# Binding a glycine-rich loop and its flanking helices on a DUF1828 protein

An arginine set between glycines is the most distinctive residue of this site on the DUF1828 domain-containing protein from Flavonifractor sp. An82. Its loop runs between two helices that carry both charged and hydrophobic side chains. The binder is a minibinder of 71 residues. All structures and effects on binding described here come from computational prediction, and none from experiment.

Target sequence: MKRGSLMKSTDMKIVEIAEAQGWGVSIIDGEYEFETYSPAGEDFIFSIPTNDDPSYVVGSIINYADSFDVDEHVELWIGGRGQNGIPSSIRELVEDAEEIKSMLDDLAEAMRKLVHKEW

Starting binder: MKYLPRVTVTKRGGRWYVTATIIPSDAPDAVEMTPEEAEQFARDLAREMNENATDRERAIVQRYAERVARQ

Predicted structure:
Amino acid sequence: MKRGSLMKSTDMKIVEIAEAQGWGVSIIDGEYEFETYSPAGEDFIFSIPTNDDPSYVVGSIINYADSFDVDEHVELWIGGRGQNGIPSSIRELVEDAEEIKSMLDDLAEAMRKLVHKEW
Amino acid sequence: MKYLPRVTVTKRGGRWYVTATIIPSDAPDAVEMTPEEAEQFARDLAREMNENATDRERAIVQRYAERVARQ
């Protein structure tokens, strides 16, 4: 949304950055919910609690992205916990999870730039 | 009827073997899978492990098998 505002809250900057990176963002029950789709079509969602100090939200996004473990994500699928049926191949699952990690890493990098600008 | 899948993986003499069974379940995380689907999944996984998997992919499956064995 373009408004020509002189100043935007940091919460709005967080949302704008994530949307520019291709994430859908909602606020549900006191949490930001970030949603995207992997190349194979997995509906990937993660949530970050809201906070009166937006620097905590940014830090939590970065920490989530840095802690995401591709191999662990694939292991959950092998255990029969995949939402989109039984995997077609391990190779395809690993490649798809690597893309999820890449999208999270890009988001975290954009958030680090916001931190350096604002705080 | 829904099921809980149980996939076990063993390595013997340099070759990977996969077994998939299903147990009827009312649990919320139970899935709809026929025994035939479970067997096909097991065959496909074993083939991939023996023919096409990278060292990383094999390590992932080995860690999964070790976790299941600890249960």

In the starting model, the binder's second helix lies against target Asp71, Val74, Glu75 and Ile78, while its first helix meets target Ile86 to Arg91. Binder Asp29, in a loop, pairs with the distinctive arginine, target Arg81. Each mutant is built on and compared with the template, the best design up to that point. All mutations are in the binder.

## The helices and the loops beside them

The double mutant A53Y/Y64F is predicted to bind worse than the starting design. Binder Ala53, in the loop between the helices, only grazes target Arg91, and Tyr64, on the second helix, rests against target Ile78 and Gly79. The mutant yields no reliable model of the complex. Either the added bulk at position 53 or the missing hydroxyl at position 64 could be responsible, and neither mutation is kept.

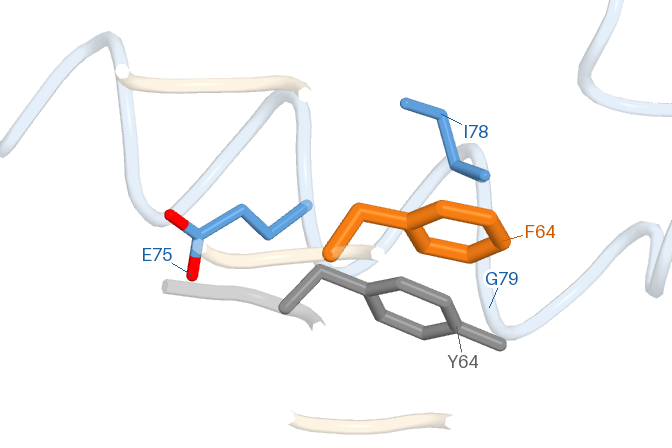
Y64F is shown near target Glu75, Ile78 and Gly79, with the old side chain gray, the new one orange and target residues blue. The close-ups each come from a single predicted structure, whose polar contacts are dashed; the discussion ignores those that don't recur across predictions.

With E32S/D44Q, predicted affinity increases. Loop position 32 has no stable target contact as either glutamate or serine. On the first helix, Asp44 also has none, but Gln44 lies against target Ser88 and hydrogen bonds to its backbone, helped perhaps by its extra length and its amide. Binder Pro5, Ala27 and Asp29 gain contacts with target Gly79, Arg81 and Gly82, respectively, while binder Glu48 loses a hydrogen bond to the backbone of target Arg91. The credit belongs to the pair, which becomes the template.

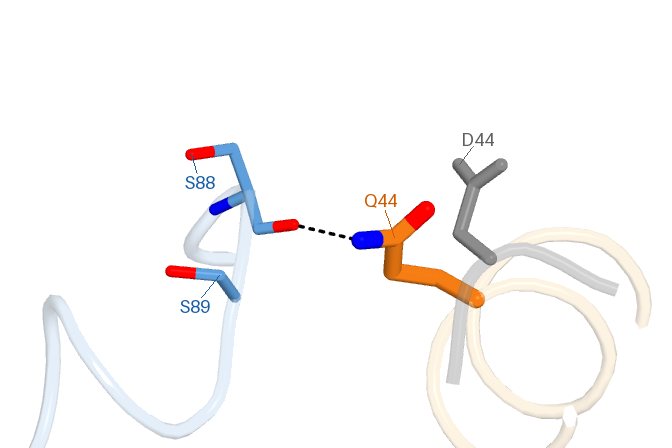
D44Q is shown with target Ser88 and Ser89.

R63F is predicted to bind far worse. Binder Arg63, on the second helix, forms salt bridges with target Asp71 and Glu75 and also lies against Glu75. With phenylalanine there, the complex cannot be modelled with confidence. An uncharged ring cannot replace those ionic pairs, which probably explains the loss, and the template keeps its arginine.

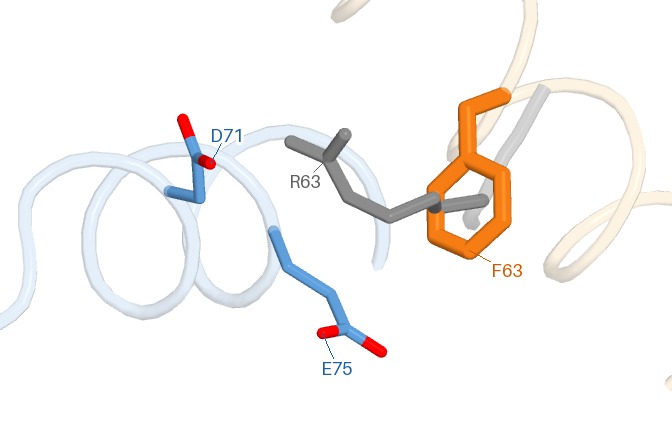
R63F is shown with target Asp71 and Glu75.

E37D leaves predicted affinity about the same. Binder Glu37, on the first helix, rests against target Ile86, which the shorter aspartate hardly reaches. The binder shifts, gaining backbone hydrogen bonds to target Ile78 and Gly85 and a contact with target Trp77, while binder Leu4 and Pro5 lose contacts with the loop glycines. These gains and losses may offset each other. The template is unchanged.

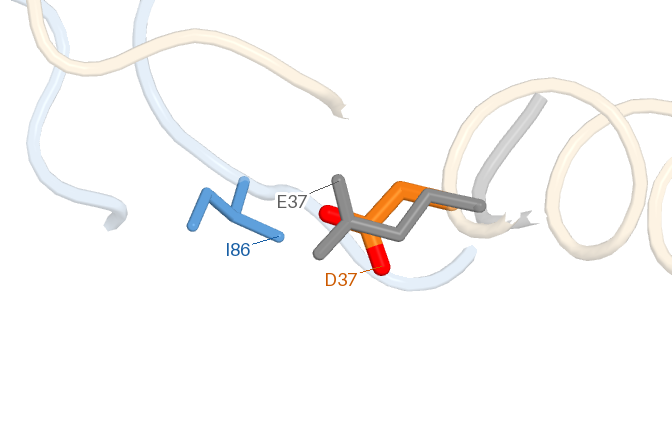
E37D is shown with target Ile86, the old binder superimposed on the new pose.

Predicted affinity decreases sharply with L45P. Binder Leu45, on the first helix, makes a hydrophobic contact with target Ile90, and the proline mutant has no dependable binding pose. Proline is shorter and lacks the backbone NH that a helix uses for hydrogen bonding, so it may spoil both the contact and the helix supporting it. Leu45 stays.

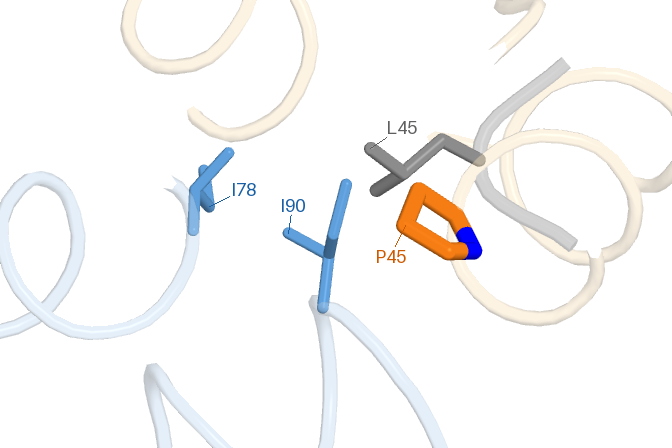
L45P is shown with target Ile78 and Ile90.

D29Y is predicted to bind worse. Binder Asp29 lies against target Arg81, forms a salt bridge with it, and makes a backbone hydrogen bond with target Gly82. Tyrosine preserves only the packing against Arg81, and binder Pro5, Ala27 and Val31 also lose contacts along the target loop. A small acidic residue seems to suit this spot better than a large neutral ring, and the aspartate is retained.

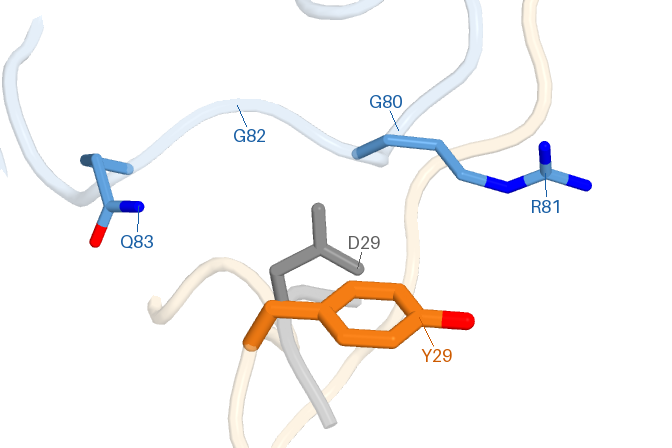
D29Y is shown with target Gly80, Arg81, Gly82 and Gln83.

For R63Q, the prediction is much weaker binding. Glutamine is polar and can donate hydrogen bonds, but it is shorter than arginine and cannot form its salt bridges with target Asp71 and Glu75. As with phenylalanine, no trustworthy pose emerges. Polarity alone appears insufficient opposite these acids, and the mutation is dropped.

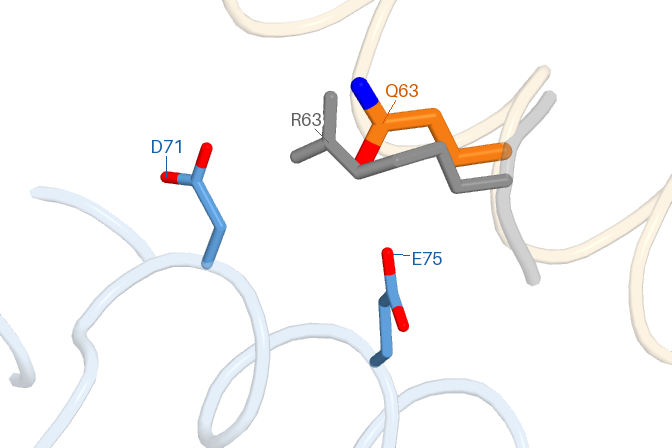
R63Q is shown with target Asp71 and Glu75.

R58I is predicted to bind better and becomes the template. Position 58, on the second helix, makes no lasting target contact as either arginine or isoleucine, so local contacts do not explain the gain. The pose does shift. Binder Asp29 now meets target Trp77, binder Phe41 meets target Gly79, and binder Glu48 forms a salt bridge with target Arg81. Meanwhile, binder Leu4 and Pro5 leave target Gly80, and binder Ala27 leaves Arg81. The isoleucine may act indirectly, through the binder's own packing.

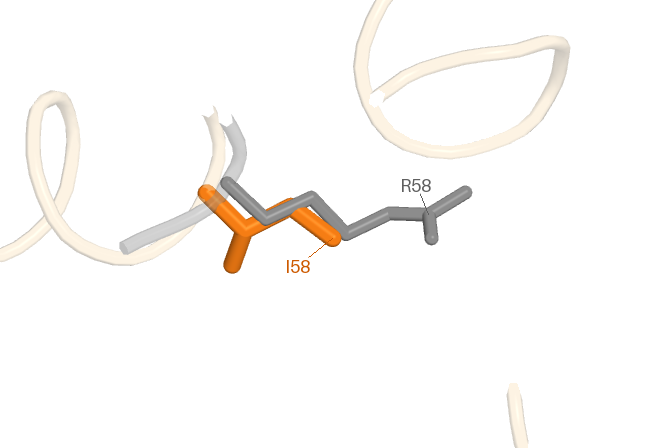
R58I is shown with no target residue close enough to be drawn.

## Around the target's glycine-rich loop

M33R increases predicted affinity and is carried forward into the template. Binder Met33, in the loop before the first helix, only brushes target Gly79 and Gln83, whereas Arg33 hydrogen bonds to the backbone of Gly79. Binder Asp29 also gains packing on Gly79 and a backbone hydrogen bond with target Gly80. Glycines leave their backbone accessible, and a long side chain tipped with hydrogen bond donors is plausibly well suited to reaching it.

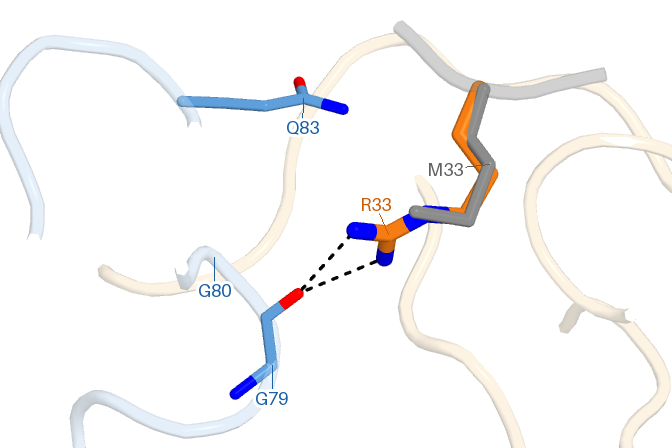
M33R is shown with target Gly79, Gly80 and Gln83.

The mutant V31N is predicted to bind far worse. In the same binder loop, Val31 rests on target Gln83, while Asn31 instead makes a backbone hydrogen bond with target Gly82. The binder moves, pulling its Pro28 and Asp29 off target Trp77, and Asp29 off target Leu76. Despite some new packing elsewhere, it also brings binder Arg6 near the like charge of target Arg81. The new hydrogen bond apparently cannot pay for this rearrangement, and valine stays.

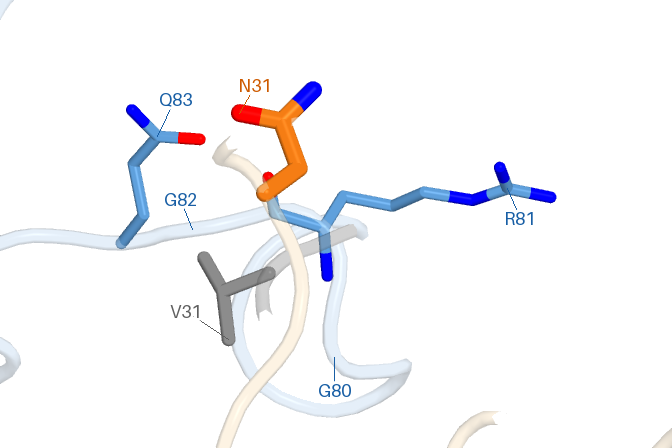
V31N is shown with target Gly80, Arg81, Gly82 and Gln83, the old binder superimposed on the new pose.

A large decrease in predicted affinity follows F41H/E57D. Binder Phe41, on the first helix, covers target Ile78, Gly79 and Arg81, but the smaller, more polar histidine holds no persistent contact. On the second helix, Asp57 keeps the salt bridge that Glu57 makes with target Arg91 and the contact with target Ile90, but no longer lies along Arg91. The binder loop also loses contacts with target Trp77 and Gly79. The change looks greater at position 41, although the two effects cannot be separated. Neither mutation is adopted.

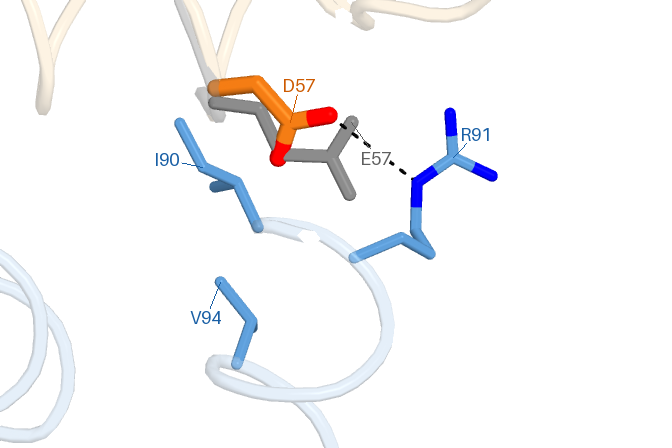
E57D is shown with target Ile90, Arg91 and Val94.

Q44D, which restores the starting residue, makes no appreciable difference to predicted affinity. In the current pose, binder Gln44 no longer engages target Ser88 and only skims target Arg81, and aspartate has no stable contact. The contact of binder Pro28 with target Trp77 and the salt bridge of binder Glu48 with Arg81 disappear at little apparent cost. Gln44 remains in the template, though its earlier hydrogen bond does not show it to be needed in this pose.

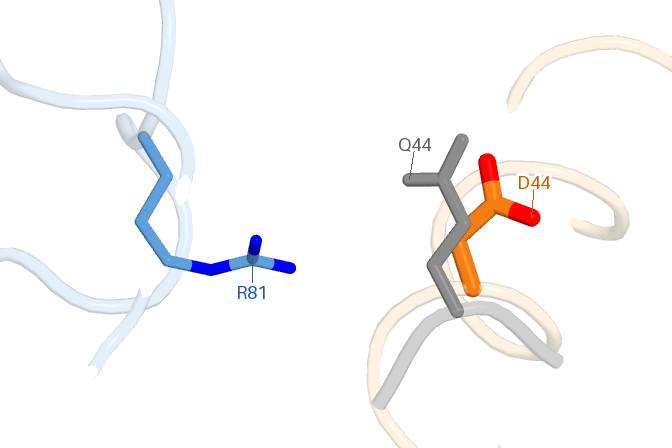
Q44D is shown with target Arg81.

D29S/E48R is predicted to bind much worse. Binder Asp29 by now contacts target Leu76, Trp77 and Gly79 and hydrogen bonds to the backbone of Gly79 and Gly80, whereas serine scarcely reaches those glycines. Binder Glu48, on the first helix, pairs with target Arg81, lies against Ser89 and Ile90, and hydrogen bonds to the Ile90 backbone. Arginine keeps only the Ser89 contact, and binder Phe41 trades target Gly79 and Arg81 for Ile86. Both the lost loop contacts and the charge reversal could contribute, and the pair is discarded.

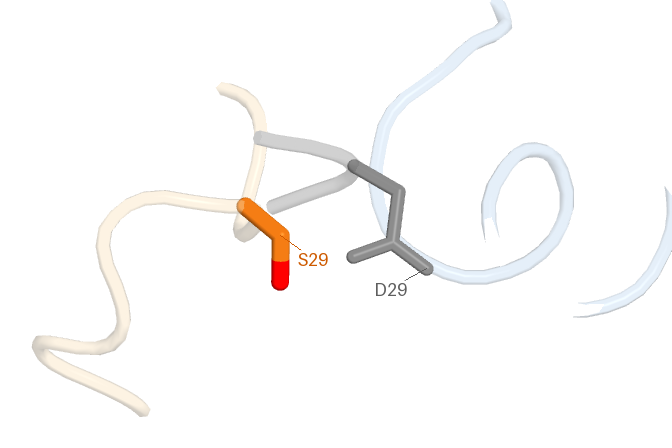
D29S is shown with the old binder superimposed on the new pose and no target residue near enough to be drawn.

## The charged groups and the packing between them

Predicted affinity falls steeply with R56H. Binder Arg56, near the start of the second helix, lies against target Asp71 and forms salt bridges with both Asp71 and Glu98. Histidine makes only a hydrogen bond to Asp71. Being shorter and mostly uncharged at neutral pH, it is probably unable to span the two acids, so arginine is kept.

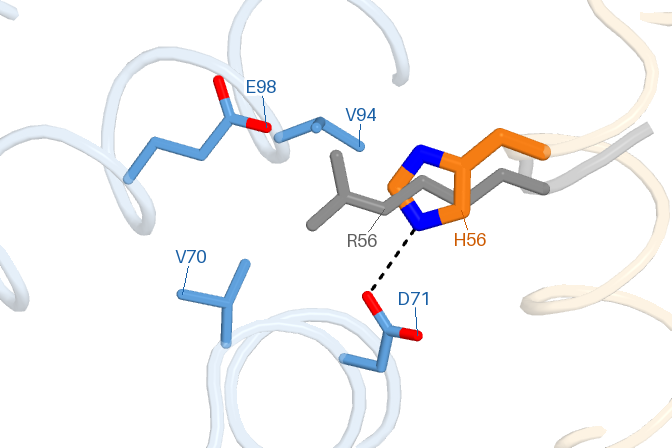
R56H is shown with target Val70, Asp71, Val94 and Glu98.

R33N is predicted to bind far worse than the template. The hydrogen bond from binder Arg33 to the backbone of target Gly79 is lost, and asparagine makes only glancing contact with target Gly82 and Gln83. Binder Pro28 also leaves target Trp77, and binder Phe41 leaves Gly79. Methionine offers length and asparagine a donor, but arginine combines both with a positive charge, which may be why it fares best. It stays in place.

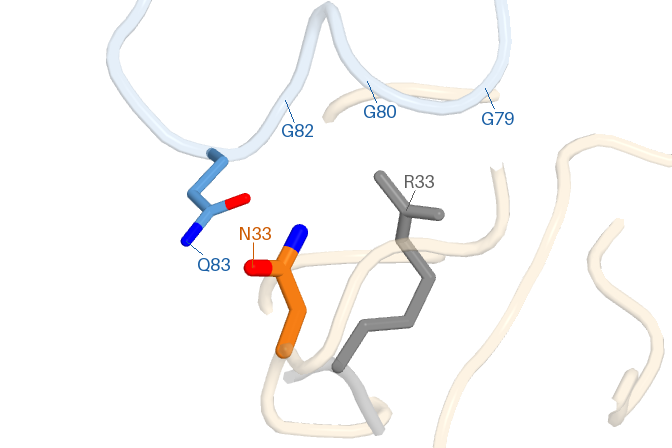
R33N is shown with target Gly79, Gly80, Gly82 and Gln83.

With N52D, predicted affinity decreases greatly. Binder Asn52, in the loop between the helices, hydrogen bonds through its backbone to target Arg91. Aspartate keeps that bond and adds a salt bridge to Arg91, so the local contacts do not account for the result. Farther away, binder Pro28 and Asp29 lose target Trp77, and Asp29 loses target Leu76. An added salt bridge need not improve the interface as a whole, and this mutation is not kept.

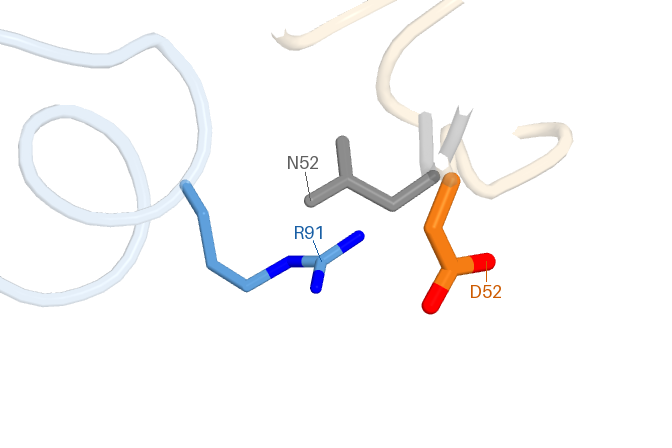
N52D is shown with target Arg91.

The pair E48T/R67M is predicted to bind far worse. Threonine at binder position 48 retains the contact with target Ser89 but gives up the salt bridge to Arg81 and the packing and hydrogen bond at Ile90. On the second helix, Arg67 hydrogen bonds to the backbone of target Glu75, while methionine has no regular contact. The binder loop gains contacts at target Gly80 but loses them at Leu76 and Trp77. Both mutations remove polar interactions, so neither can be singled out, and the template stands.

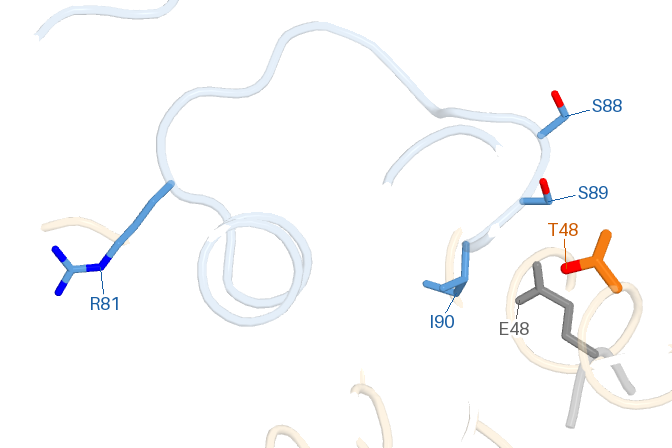
E48T is shown with target Arg81, Ser88, Ser89 and Ile90.

I60E brings a large drop in predicted affinity. Binder Ile60, on the second helix, sits against target Asp71, Val74 and Glu75, and the glutamate mutant gives no credible pose. The likely reason is that it replaces hydrophobic packing on Val74 with a negative charge beside two acids. Isoleucine is retained.

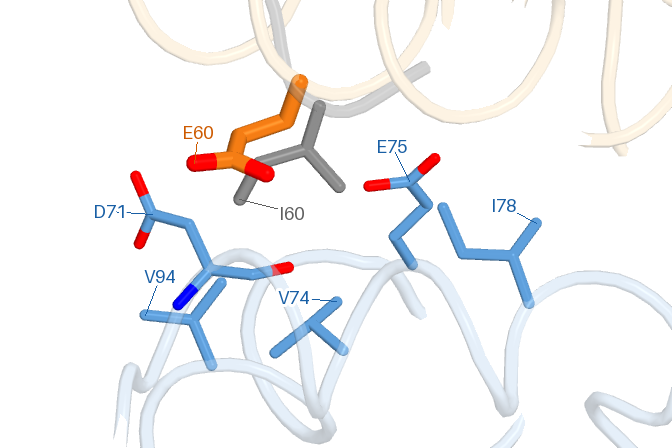
I60E is shown with target Asp71, Val74, Glu75, Ile78 and Val94, the mutant superimposed on the template's pose.

P5E/R63K is predicted to bind much worse. Binder Pro5, in the first strand, rests on target Gly79, a contact that glutamate loses. Lys63 keeps the positive charge and the packing on target Glu75, but not the salt bridges with Asp71 and Glu75. The binder loop again loses target Leu76 and Trp77. Arginine's broad guanidinium group may serve both acids better than lysine's amine, although the accompanying P5E leaves this uncertain. Neither mutation is kept.

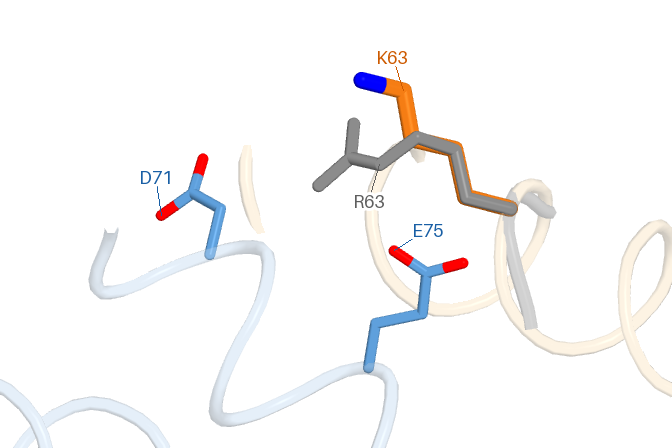
R63K is shown with target Asp71 and Glu75.

## The resulting interface

The best design overall is E32S/M33R/D44Q/R58I. It is predicted to bind far better than the starting design, and its interface is modelled with confidence.

Final binder: MKYLPRVTVTKRGGRWYVTATIIPSDAPDAVSRTPEEAEQFARQLAREMNENATDREIAIVQRYAERVARQ

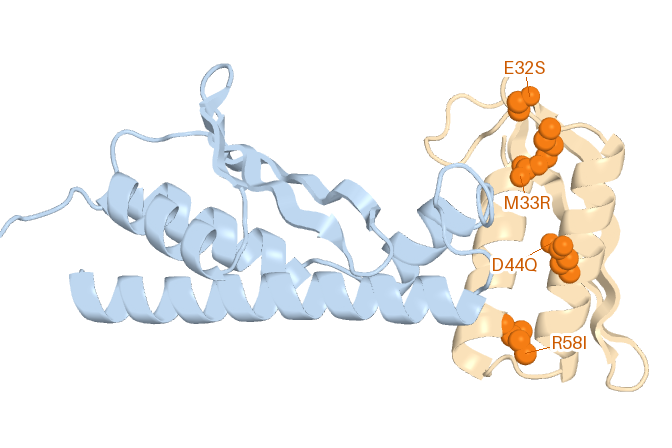
The whole final complex is shown with the target pale blue, the binder pale orange and the side chains that differ from the start as orange spheres.

The predictions favor arginines at binder positions 56 and 63, facing target Asp71, Glu75 and Glu98, with hydrophobic Ile60 between them on target Val74. Nearby, they favor a helix-compatible hydrophobic residue such as Leu45 against target Ile90. Along the glycine-rich loop, the preferred residues are a small acid at position 29, a nonpolar valine at 31 and a long hydrogen bond donor, arginine, at 33. Aromatic Phe41 and Tyr64 over target Ile78 and Gly79, and acidic Glu48 and Glu57 opposite target Arg81 and Arg91, also appear worth keeping, though they are mutated only in pairs. Isoleucine is favored at 58 without touching the target, while positions 37 and 44 tolerate aspartate.

The models argue against shorter or uncharged replacements for arginines 33, 56 and 63, against an acid at position 52 or 60, and against proline at position 45. They also caution against accepting a new hydrogen bond or salt bridge when it comes with the binder loop pulling away from target Leu76 and Trp77.